A nanobody that is to hold this target has to solve two problems at once. Part of the surface is a sheet where greasy and aromatic side chains lie among polar ones, which calls for snug, water-excluding contact. Around it run loops crowded with acids, where a misplaced negative charge would be repelled and a well-placed positive or polar group could pair up. The target is a DUF6985 domain-containing protein from Bacteroidota, and the binder is a 120-residue nanobody whose three variable loops (CDR1, CDR2 and CDR3) do most of the reaching.

Target sequence: MTKEEIISKGIFIEDRFNVNYSEFKIELYLDFFRTNNEILFSNLTSLDSEPQMTVLTEIVNELISFDKKNEEWIKDKSWEHFKICVKNTSYGMVDDDGFENEKEANIAHFKIYNKEDSYNALKLKLIMVDLDFTEFRYINLIFKCPWDEEHGIWIGVKNGILESVN

Starting nanobody: QVQLVESGGGLVQPGGSLRLSCAASGFYFRYYRSSWVRQAPGEGFEWVSSINFNGRTQDGDSAKGRFTTSRDDAKNTLYLQMSNLQPEDTGVYYCATKYYDVGTGWKYSWGQGTQVTVSS

Predicted complex (target, then binder):
Amino acid sequence: MTKEEIISKGIFIEDRFNVNYSEFKIELYLDFFRTNNEILFSNLTSLDSEPQMTVLTEIVNELISFDKKNEEWIKDKSWEHFKICVKNTSYGMVDDDGFENEKEANIAHFKIYNKEDSYNALKLKLIMVDLDFTEFRYINLIFKCPWDEEHGIWIGVKNGILESVN
Amino acid sequence: QVQLVESGGGLVQPGGSLRLSCAASGFYFRYYRSSWVRQAPGEGFEWVSSINFNGRTQDGDSAKGRFTTSRDDAKNTLYLQMSNLQPEDTGVYYCATKYYDVGTGWKYSWGQGTQVTVSS
Repeated sequence: MTKEEIISKGIFIEDRFNVNYSEFKIELYLDFFRTNNEILFSNLTSLDSEPQMTVLTEIVNELISFDKKNEEWIKDKSWEHFKICVKNTSYGMVDDDGFENEKEANIAHFKIYNKEDSYNALKLKLIMVDLDFTEFRYINLIFKCPWDEEHGIWIGVKNGILESVN
Repeated sequence: QVQLVESGGGLVQPGGSLRLSCAASGFYFRYYRSSWVRQAPGEGFEWVSSINFNGRTQDGDSAKGRFTTSRDDAKNTLYLQMSNLQPEDTGVYYCATKYYDVGTGWKYSWGQGTQVTVSS
């Protein structure tokens, strides 16, 4: 996608308390996610900012180019996140299901037995990007997941490399 | 439960200094832009400053050259260091964050505020 095509799809969003702060939002169909997605760019000062618009354009095209390698990263990290959550969180399932321990009860409740199961349970809700720095690309992928309905799972990608999971 | 709790306000003489704190809980504080907002008696809200997750700040006109905003992500705490305070700085100071809830979408949270009074 060209810069001009991206600009044509976007709108600025004002914040009541931060009148000097604008967010730039686009909705874009991404083949990797098989859906239209909201991509939110914060701290964009103007559409004429060459450094910011260059990084913005690079990020959009990176998202368009996501492939099987990115899928494997997300699968691996969704599985790790699930395992941590069911190990460390009391969902109160033990007495209801007759399992020996809470971890086994949690796994049976969610019906997530492998990384493919964990990945298939994810729903992408938001892609967040901060344009306050332009030295690198940083993308936050924010997923809804059944085992953490309040926070979901946050996957950070820096310069095309997985950096963080929360 | 998302919470923001301001502290550190008080009575100070003109030219004095205060450090305000805002303790955050219940959300991923480190990923969000946070702001200081103030309200003088009988006035509307005034944006004071904001800080991005990378530590970069944007200051309102009233804060430039006198106030420094910072964050400590390990403690989930936002700070406002105020210096050379004047009577016009009197008011209630709030921290505020716009955050994303995966179930309900975008939400705002802010605390009950902390009183700053500058008088001789």

Residues are numbered sequentially along each chain. Everything here, structures and outcomes alike, is computed rather than measured, and a model's view of binding may not match what an experiment would find. The starting design has no reliably modelled placement on the target, so the earliest contacts are unknown.

## Trial 1: G103F

Is G103F expected to increase the affinity of the binder for the target? No; a decrease is expected. Gly103 sits in CDR3, and neither the glycine nor the phenylalanine version gives a trustworthy pose, so no contacts can explain the result. One possible reason is that glycine, having no side chain, allows backbone shapes that a bulky Phe103 disfavors. The starting design carries on unchanged.

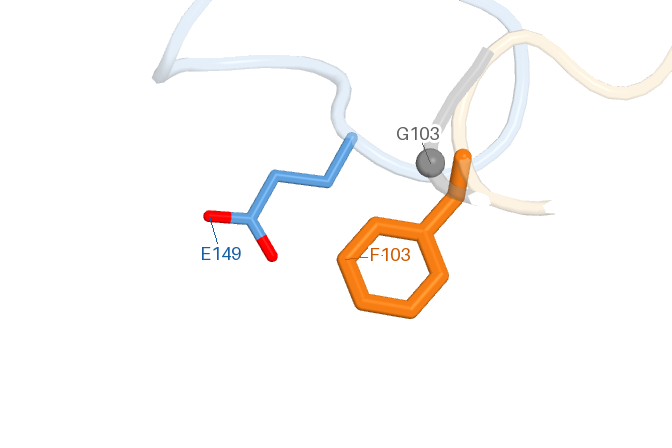
Close-up of G103F near the target's Glu149, with the old side chain in gray, the new one in orange and the target in blue. The close-ups each come from a single predicted structure, whose polar contacts are dashed; the discussion ignores those that don't recur across predictions.

## Trial 2: R56E

Is the R56E variant a stronger or weaker binder than the best design so far? Weaker, by prediction. Position 56 is in CDR2, and the edit swaps a positive side chain for a negative one. The interface is again unresolved both before and after, so the cause can't be read from contacts. The charge reversal may be unwelcome beside a target surface this rich in acids. Arg56 stays.

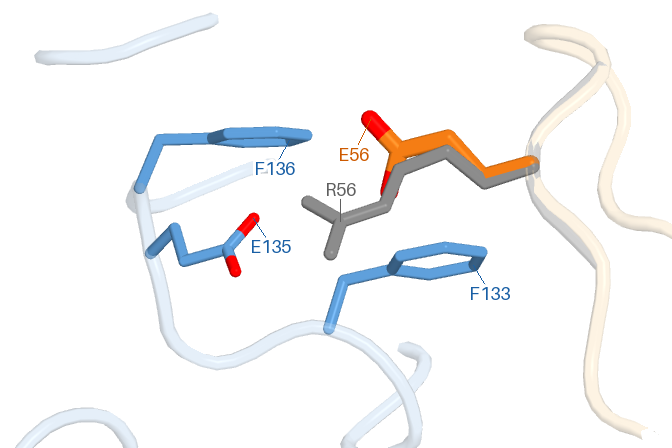
Close-up of R56E, with the old binder laid onto the new pose, near the target's Phe133, Glu135 and Phe136.

## Trial 3: Y108E

How does the Y108E variant stack up against the best design so far on binding? It is predicted to be ahead. What Tyr108, in CDR3, did before is unknown, because the earlier pose is unreliable. Glu108 now forms a salt bridge with the target's Arg16 and rests against its Phe17. The likely reason is charge: among so many acids, this spot offers a basic partner, and a glutamate can pair with it. Y108E is carried forward.

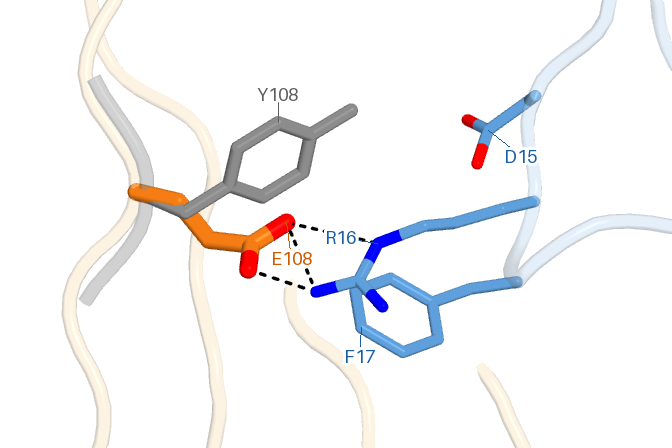
Close-up of Y108E near the target's Asp15, Arg16 and Phe17.

## Trial 4: Y31M

Is Y31M expected to increase the affinity of the binder for the target? No; no change is expected. In CDR1, Tyr31 lies against the target's Trp154 and hydrogen-bonds to its Asn166. Met31 keeps the Trp154 contact but gives up the hydrogen bond. Methionine is also large and greasy, so it may preserve enough contact with the tryptophan to make up for the lost polar link. The best design keeps Tyr31.

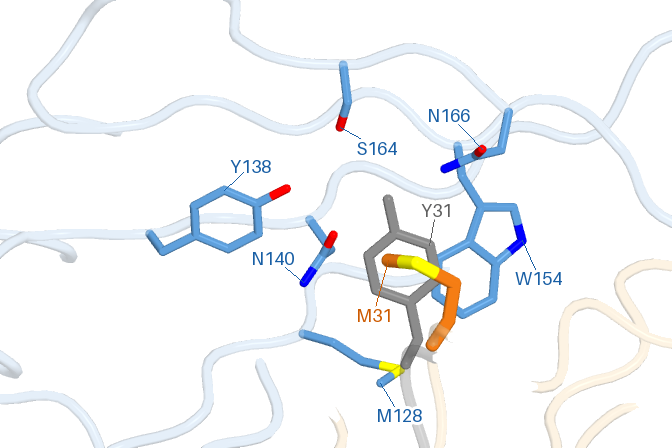
Close-up of Y31M near the target's Trp154, Asn140 and Asn166.

## Trial 5: R56W and V102N

Is the variant carrying both R56W and V102N a stronger or weaker binder than the best design so far? Much weaker, according to the model. Before the edits, Arg56 in CDR2 forms a salt bridge with the target's Asp132, while Val102 in CDR3 nestles against Lys144, His151 and Gly152. Afterwards neither new residue has a dependable placement. Tryptophan cannot replace arginine's charge, and asparagine is more polar than valine, so either edit could be costly. Made together, they can't be blamed separately. Neither is kept.

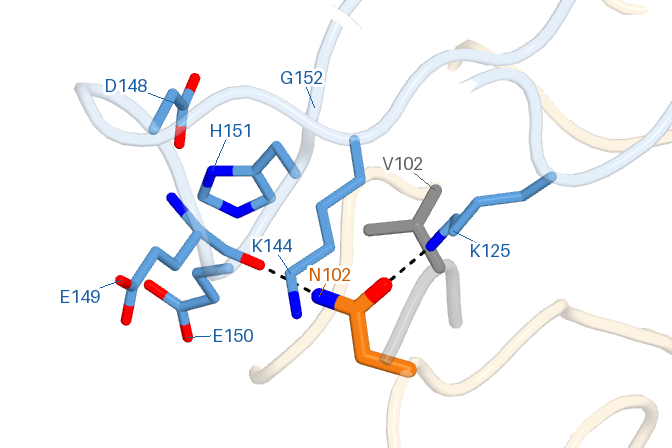
Close-up of V102N, one of this trial's two edits, near the target's Lys144, His151 and Gly152.

## Trial 6: Y100S

How does the Y100S variant stack up against the best design so far on binding? Far behind it, the model predicts. Tyr100, in CDR3, covers the target's Lys125, Leu126 and Ile142, a largely greasy stretch of the sheet. With Ser100, the modelled interface is no longer reliable. Serine is small and polar, so it probably cannot fill the space that the broad tyrosine ring occupied. Tyr100 remains.

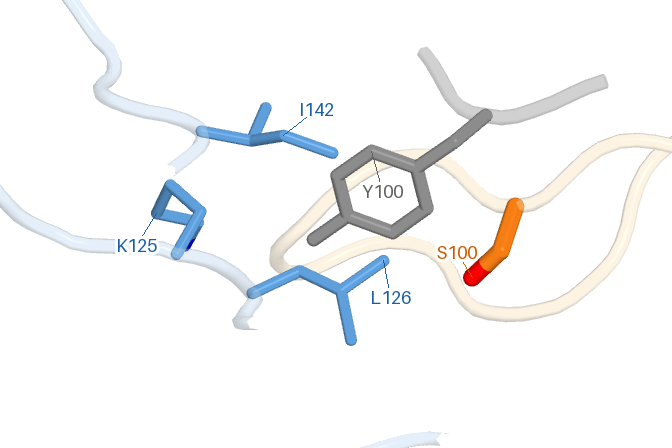
Close-up of Y100S, with the variant laid onto the earlier design's pose, near the target's Lys125, Leu126 and Ile142.

## Trial 7: N52K

Is N52K expected to increase the affinity of the binder for the target? No; a decrease is expected. Asn52, in CDR2, touches the target's Asp132 and hydrogen-bonds to it. Lysine's positive charge looks like a natural match for that aspartate, yet the variant has no dependable pose in which to see such a pairing. The contacts don't settle why. Lysine's greater length may simply suit this spot poorly. Asn52 stays.

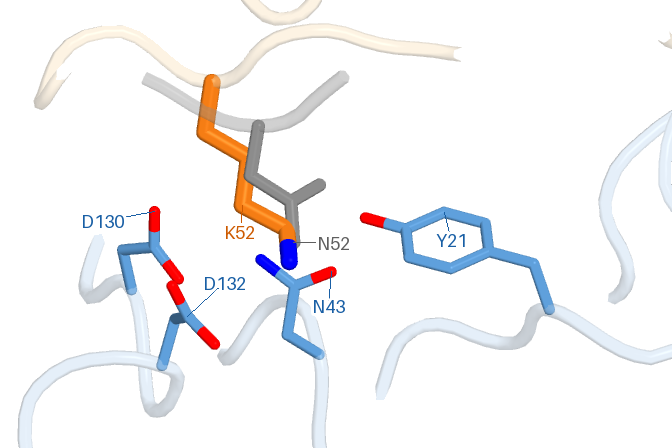
Close-up of N52K near the target's Asp130 and Asp132.

## Trial 8: F53M

Is the F53M variant a stronger or weaker binder than the best design so far? Stronger, by prediction. Phe53, in CDR2, touches the target's Asp130 and Phe133, whereas Met53 keeps only the contact with Asp130. On paper that is a loss, so the contacts do not explain the gain. Methionine is more flexible than phenylalanine and still greasy, which might let it settle more easily, but that is a guess. F53M joins Y108E in the best design.

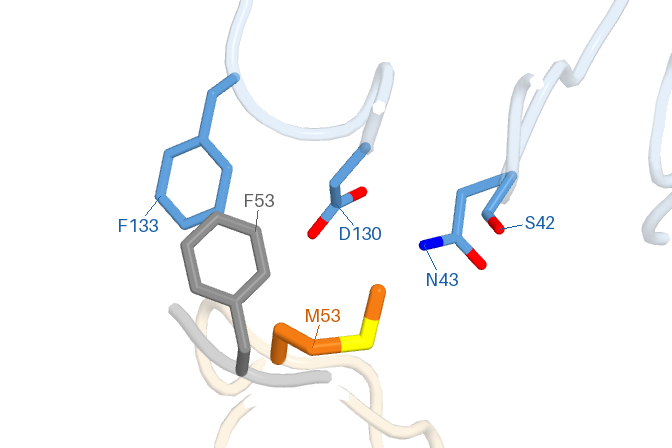
Close-up of F53M near the target's Asp130 and Phe133.

## Trial 9: Q58S

How does the Q58S variant stack up against the best design so far on binding? Roughly level, the model expects. Gln58, in CDR2, lies along the target's Tyr21 and hydrogen-bonds to it. The shorter Ser58 loses both interactions and makes only marginal contact with Asn18, while the binder's Tyr31 also lets go of the target's Asn140. Since so little changes in the prediction, the link to Tyr21 probably contributes modestly. Gln58 is retained.

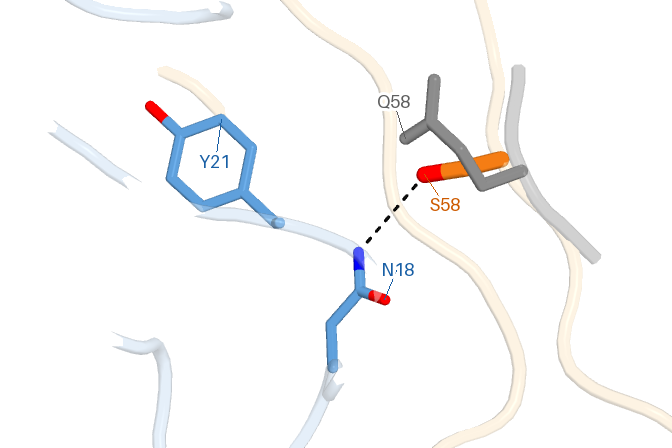
Close-up of Q58S near the target's Asn18 and Tyr21.

## Trial 10: Y28L

Is Y28L expected to increase the affinity of the binder for the target? No; no change is expected. Tyr28, in CDR1, rests on the target's Trp154 and Asn166, and Leu28 holds on to the tryptophan only. Neighboring Tyr31 loses its contact with Asn140 and its hydrogen bond to Asn166. Leucine is greasy enough to keep company with Trp154, which may be what matters most here. The best design keeps Tyr28.

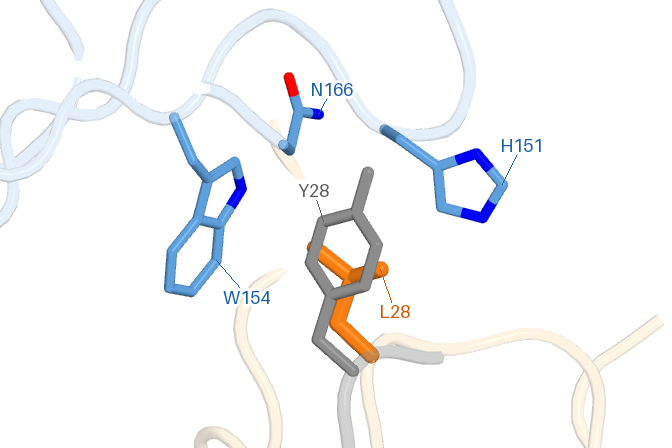
Close-up of Y28L near the target's His151, Trp154 and Asn166.

## Trial 11: W106F

Is the W106F variant a stronger or weaker binder than the best design so far? Neither; the two are predicted to be about on par. Trp106, in CDR3, covers the target's Leu40, Leu126 and Met128. Phe106 still covers both leucines but misses the methionine. Elsewhere, the binder's Arg33 gains a hydrogen bond to Asn43 and Tyr31 loses Asn140. A smaller aromatic ring seems to be enough for this greasy patch. Trp106 stays.

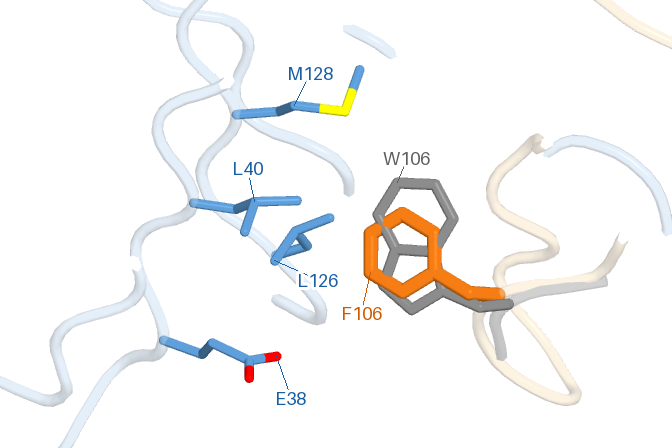
Close-up of W106F near the target's Leu40, Leu126 and Met128.

## Trial 12: V102N

How does the V102N variant, this time without a second edit, stack up against the best design so far on binding? Far behind it, by prediction. Val102 sits against the target's His151 and Gly152, and with Asn102 the pose stops being reliable. This clarifies trial 5: V102N alone is enough for a large predicted loss, though what R56W added remains unknown. Asparagine is similar in size to valine but much more polar, so the spot probably wants a greasy side chain. Val102 stays.

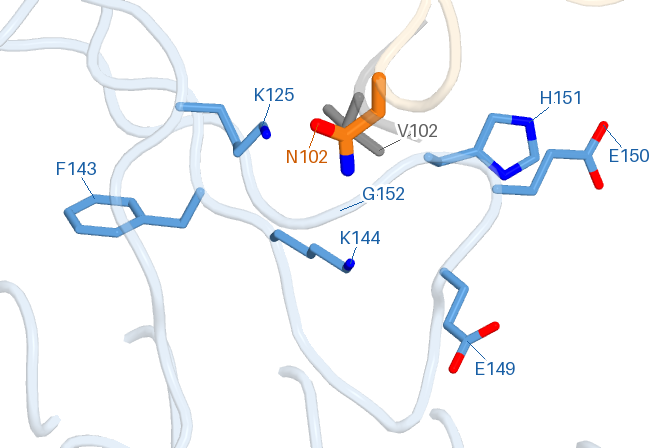
Close-up of V102N as a single edit, near the target's Lys144, His151 and Gly152.

## Trial 13: Y31R

Is Y31R expected to increase the affinity of the binder for the target? No; no change is expected. Tyr31 touches the target's Asn140 and Trp154 and hydrogen-bonds to Asn166. Arg31 stays against Trp154 and hydrogen-bonds to Asn140 and to the backbone of Asn166. The binder's Arg30 also gains a hydrogen bond to that backbone, but its Arg33 loses a salt bridge with Asp15. These gains and losses may cancel. As with Y31M, contact with Trp154 survives and the prediction hardly moves. Tyr31 is kept.

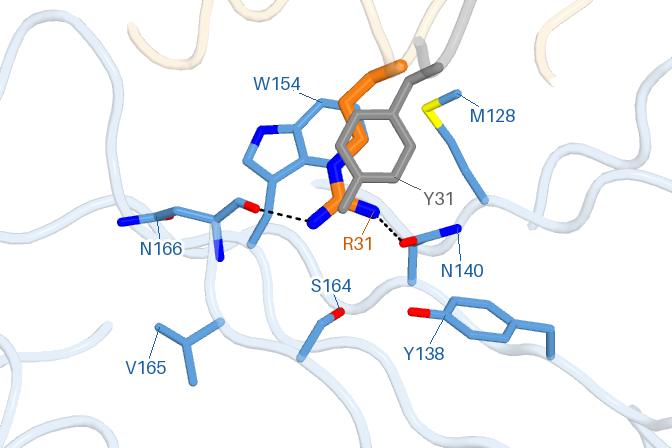
Close-up of Y31R near the target's Asn140, Trp154 and Asn166.

## Trial 14: Y32H and N52T

Is the variant carrying both Y32H and N52T a stronger or weaker binder than the best design so far? Stronger, the model predicts. In CDR1, Tyr32 leans on the target's Trp154, while His32 only grazes it. In CDR2, Thr52 preserves both the contact and the hydrogen bond that Asn52 made with Asp132. Around them, Arg33 gains a hydrogen bond to Asn43, Tyr100 reaches Trp154, and Met53 loses Asp130. Threonine, small and polar like asparagine, seems a gentle replacement, but nothing here shows which edit brings the gain. Both are carried forward.

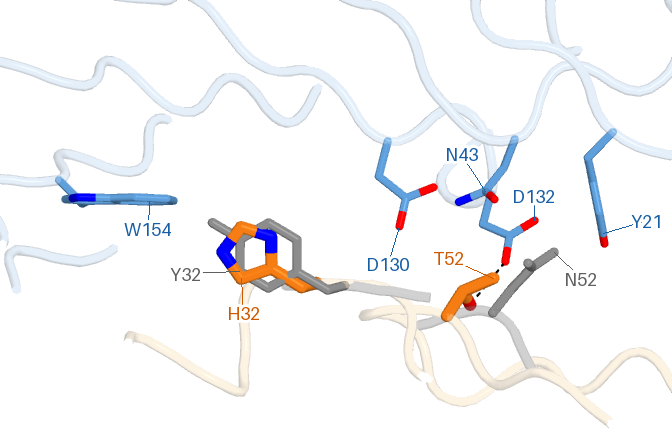
Close-up of N52T and Y32H near the target's Asp132 and Trp154.

## Trial 15: G26L

How does the G26L variant stack up against the best design so far on binding? Behind it, by prediction. Gly26, at the start of CDR1, has only slight contact with the target's Glu150 and His151, and Leu26 has none that lasts. The larger change is next door: Tyr28 loses His151, Trp154 and Asn166. New contacts from Arg33 to Tyr21, Val102 to Glu150 and Glu108 to Phe17 evidently don't compensate. A bulky side chain in place of glycine may disturb the loop. Gly26 stays.

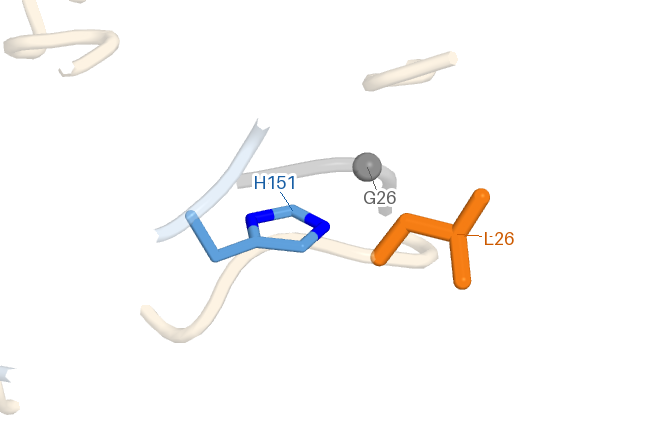
Close-up of G26L near the target's His151.

## Trial 16: Q58E

Is Q58E expected to increase the affinity of the binder for the target? No; a decrease is expected. Gln58 lies against the target's Asn18 and Tyr21, and Glu58 is left with a faint touch on Asn18. Q58S lost the Tyr21 contact too, yet came out level, so that loss alone is a poor explanation. What sets glutamate apart is its negative charge, which may sit badly near so acidic a surface. Gln58 remains.

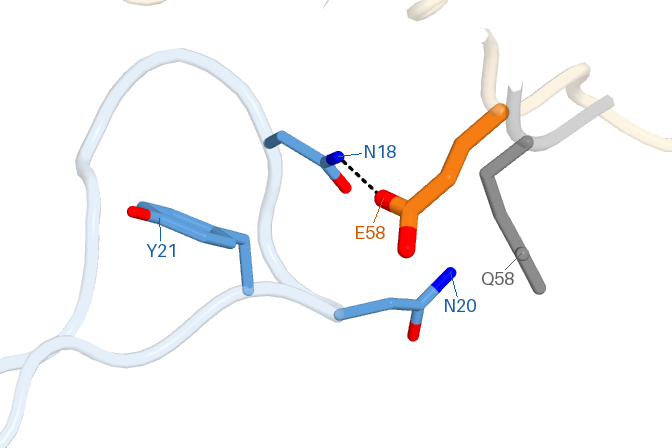
Close-up of Q58E near the target's Asn18 and Tyr21.

## Trial 17: F27L

Is the F27L variant a stronger or weaker binder than the best design so far? Much weaker, by prediction. Yet residue 27, in CDR1, has no lasting contact with the target either before or after. What disappears is Tyr28's contact with His151, Trp154 and Asn166. Phe27 may therefore help indirectly, its larger aromatic side chain supporting the loop that presents Tyr28. Those lost contacts can't be the whole story, since G26L lost the same ones at a smaller predicted cost. Phe27 stays.

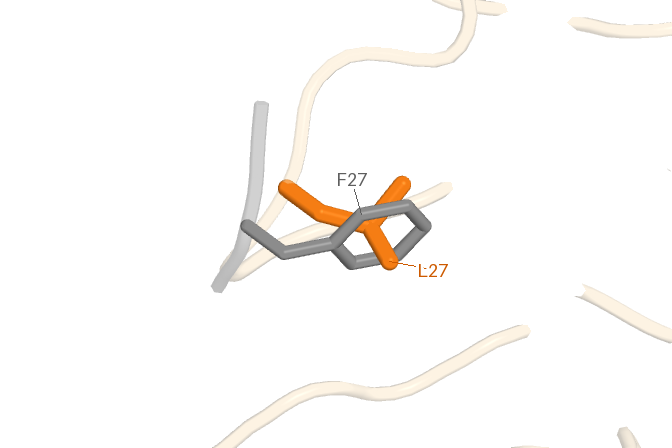
Close-up of F27L, with the old binder laid onto the new pose; no target residue lies close enough to be drawn.

## Trial 18: N54F

How does the N54F variant stack up against the best design so far on binding? Ahead of it, the model predicts. Asn54, in CDR2, touches the target's Asp132 and Phe133 and hydrogen-bonds to the backbone of Asp132. Phe54 leaves these for Phe136 and Tyr138. Nearby, Met53 gives up Phe133 but gains a hydrogen bond from its backbone to Asp130, Arg56 reaches Phe133, and Gln58 hydrogen-bonds to Asn43. An aromatic side chain meeting two aromatic residues is a plausible source of the gain. N54F is carried forward.

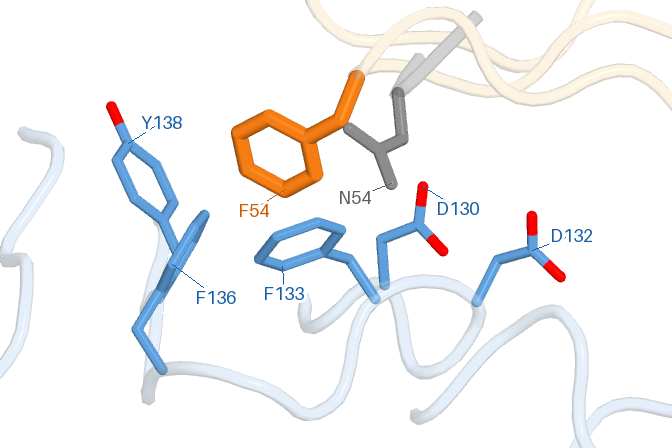
Close-up of N54F near the target's Asp132, Phe133, Phe136 and Tyr138.

## The best design overall

The best design overall is the one from trial 18, which combines Y108E, F53M, Y32H, N52T and N54F. It is predicted to bind far better than the start, through an interface modelled with moderate confidence.

Final nanobody: QVQLVESGGGLVQPGGSLRLSCAASGFYFRYHRSSWVRQAPGEGFEWVSSITMFGRTQDGDSAKGRFTTSRDDAKNTLYLQMSNLQPEDTGVYYCATKYYDVGTGWKESWGQGTQVTVSS

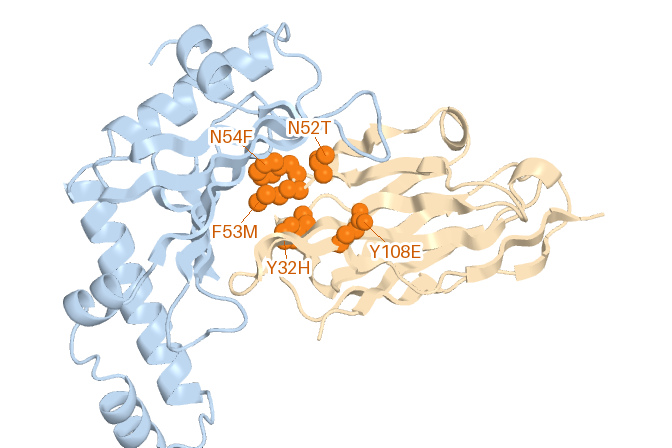
The whole final complex, with the target in pale blue, the binder in pale orange and the side chains that differ from the start as orange spheres.

## What this target wants from a binder

The predictions favor a greasy, well-filled center. In CDR3, Tyr100 and Val102 look hardest to replace: the small, polar serine and the polar asparagine tried there were both costly. Position 106 wants an aromatic, though phenylalanine does about as well as tryptophan. In CDR2, phenylalanine is favored at 54, where it meets Phe136 and Tyr138, and methionine at 53, for reasons the contacts leave open.

Charge should follow the local partner. Glutamate suits position 108, opposite Arg16, but not 56 or 58. Arg56 is best kept, since it can pair with Asp132. Position 52 favors a small polar residue over lysine, even with an aspartate nearby. Threonine is acceptable there, although its own effect was never separated from that of His32.

CDR1 is forgiving at positions 28 and 31, provided the side chain can still lie against Trp154. It is less so at Gly26 and Phe27, which seem to matter more for the loop than for direct contact. The things to avoid are bulk in place of Gly26 or Gly103, a smaller side chain at Phe27, polar swaps at the greasy center, and negative charge without a basic partner.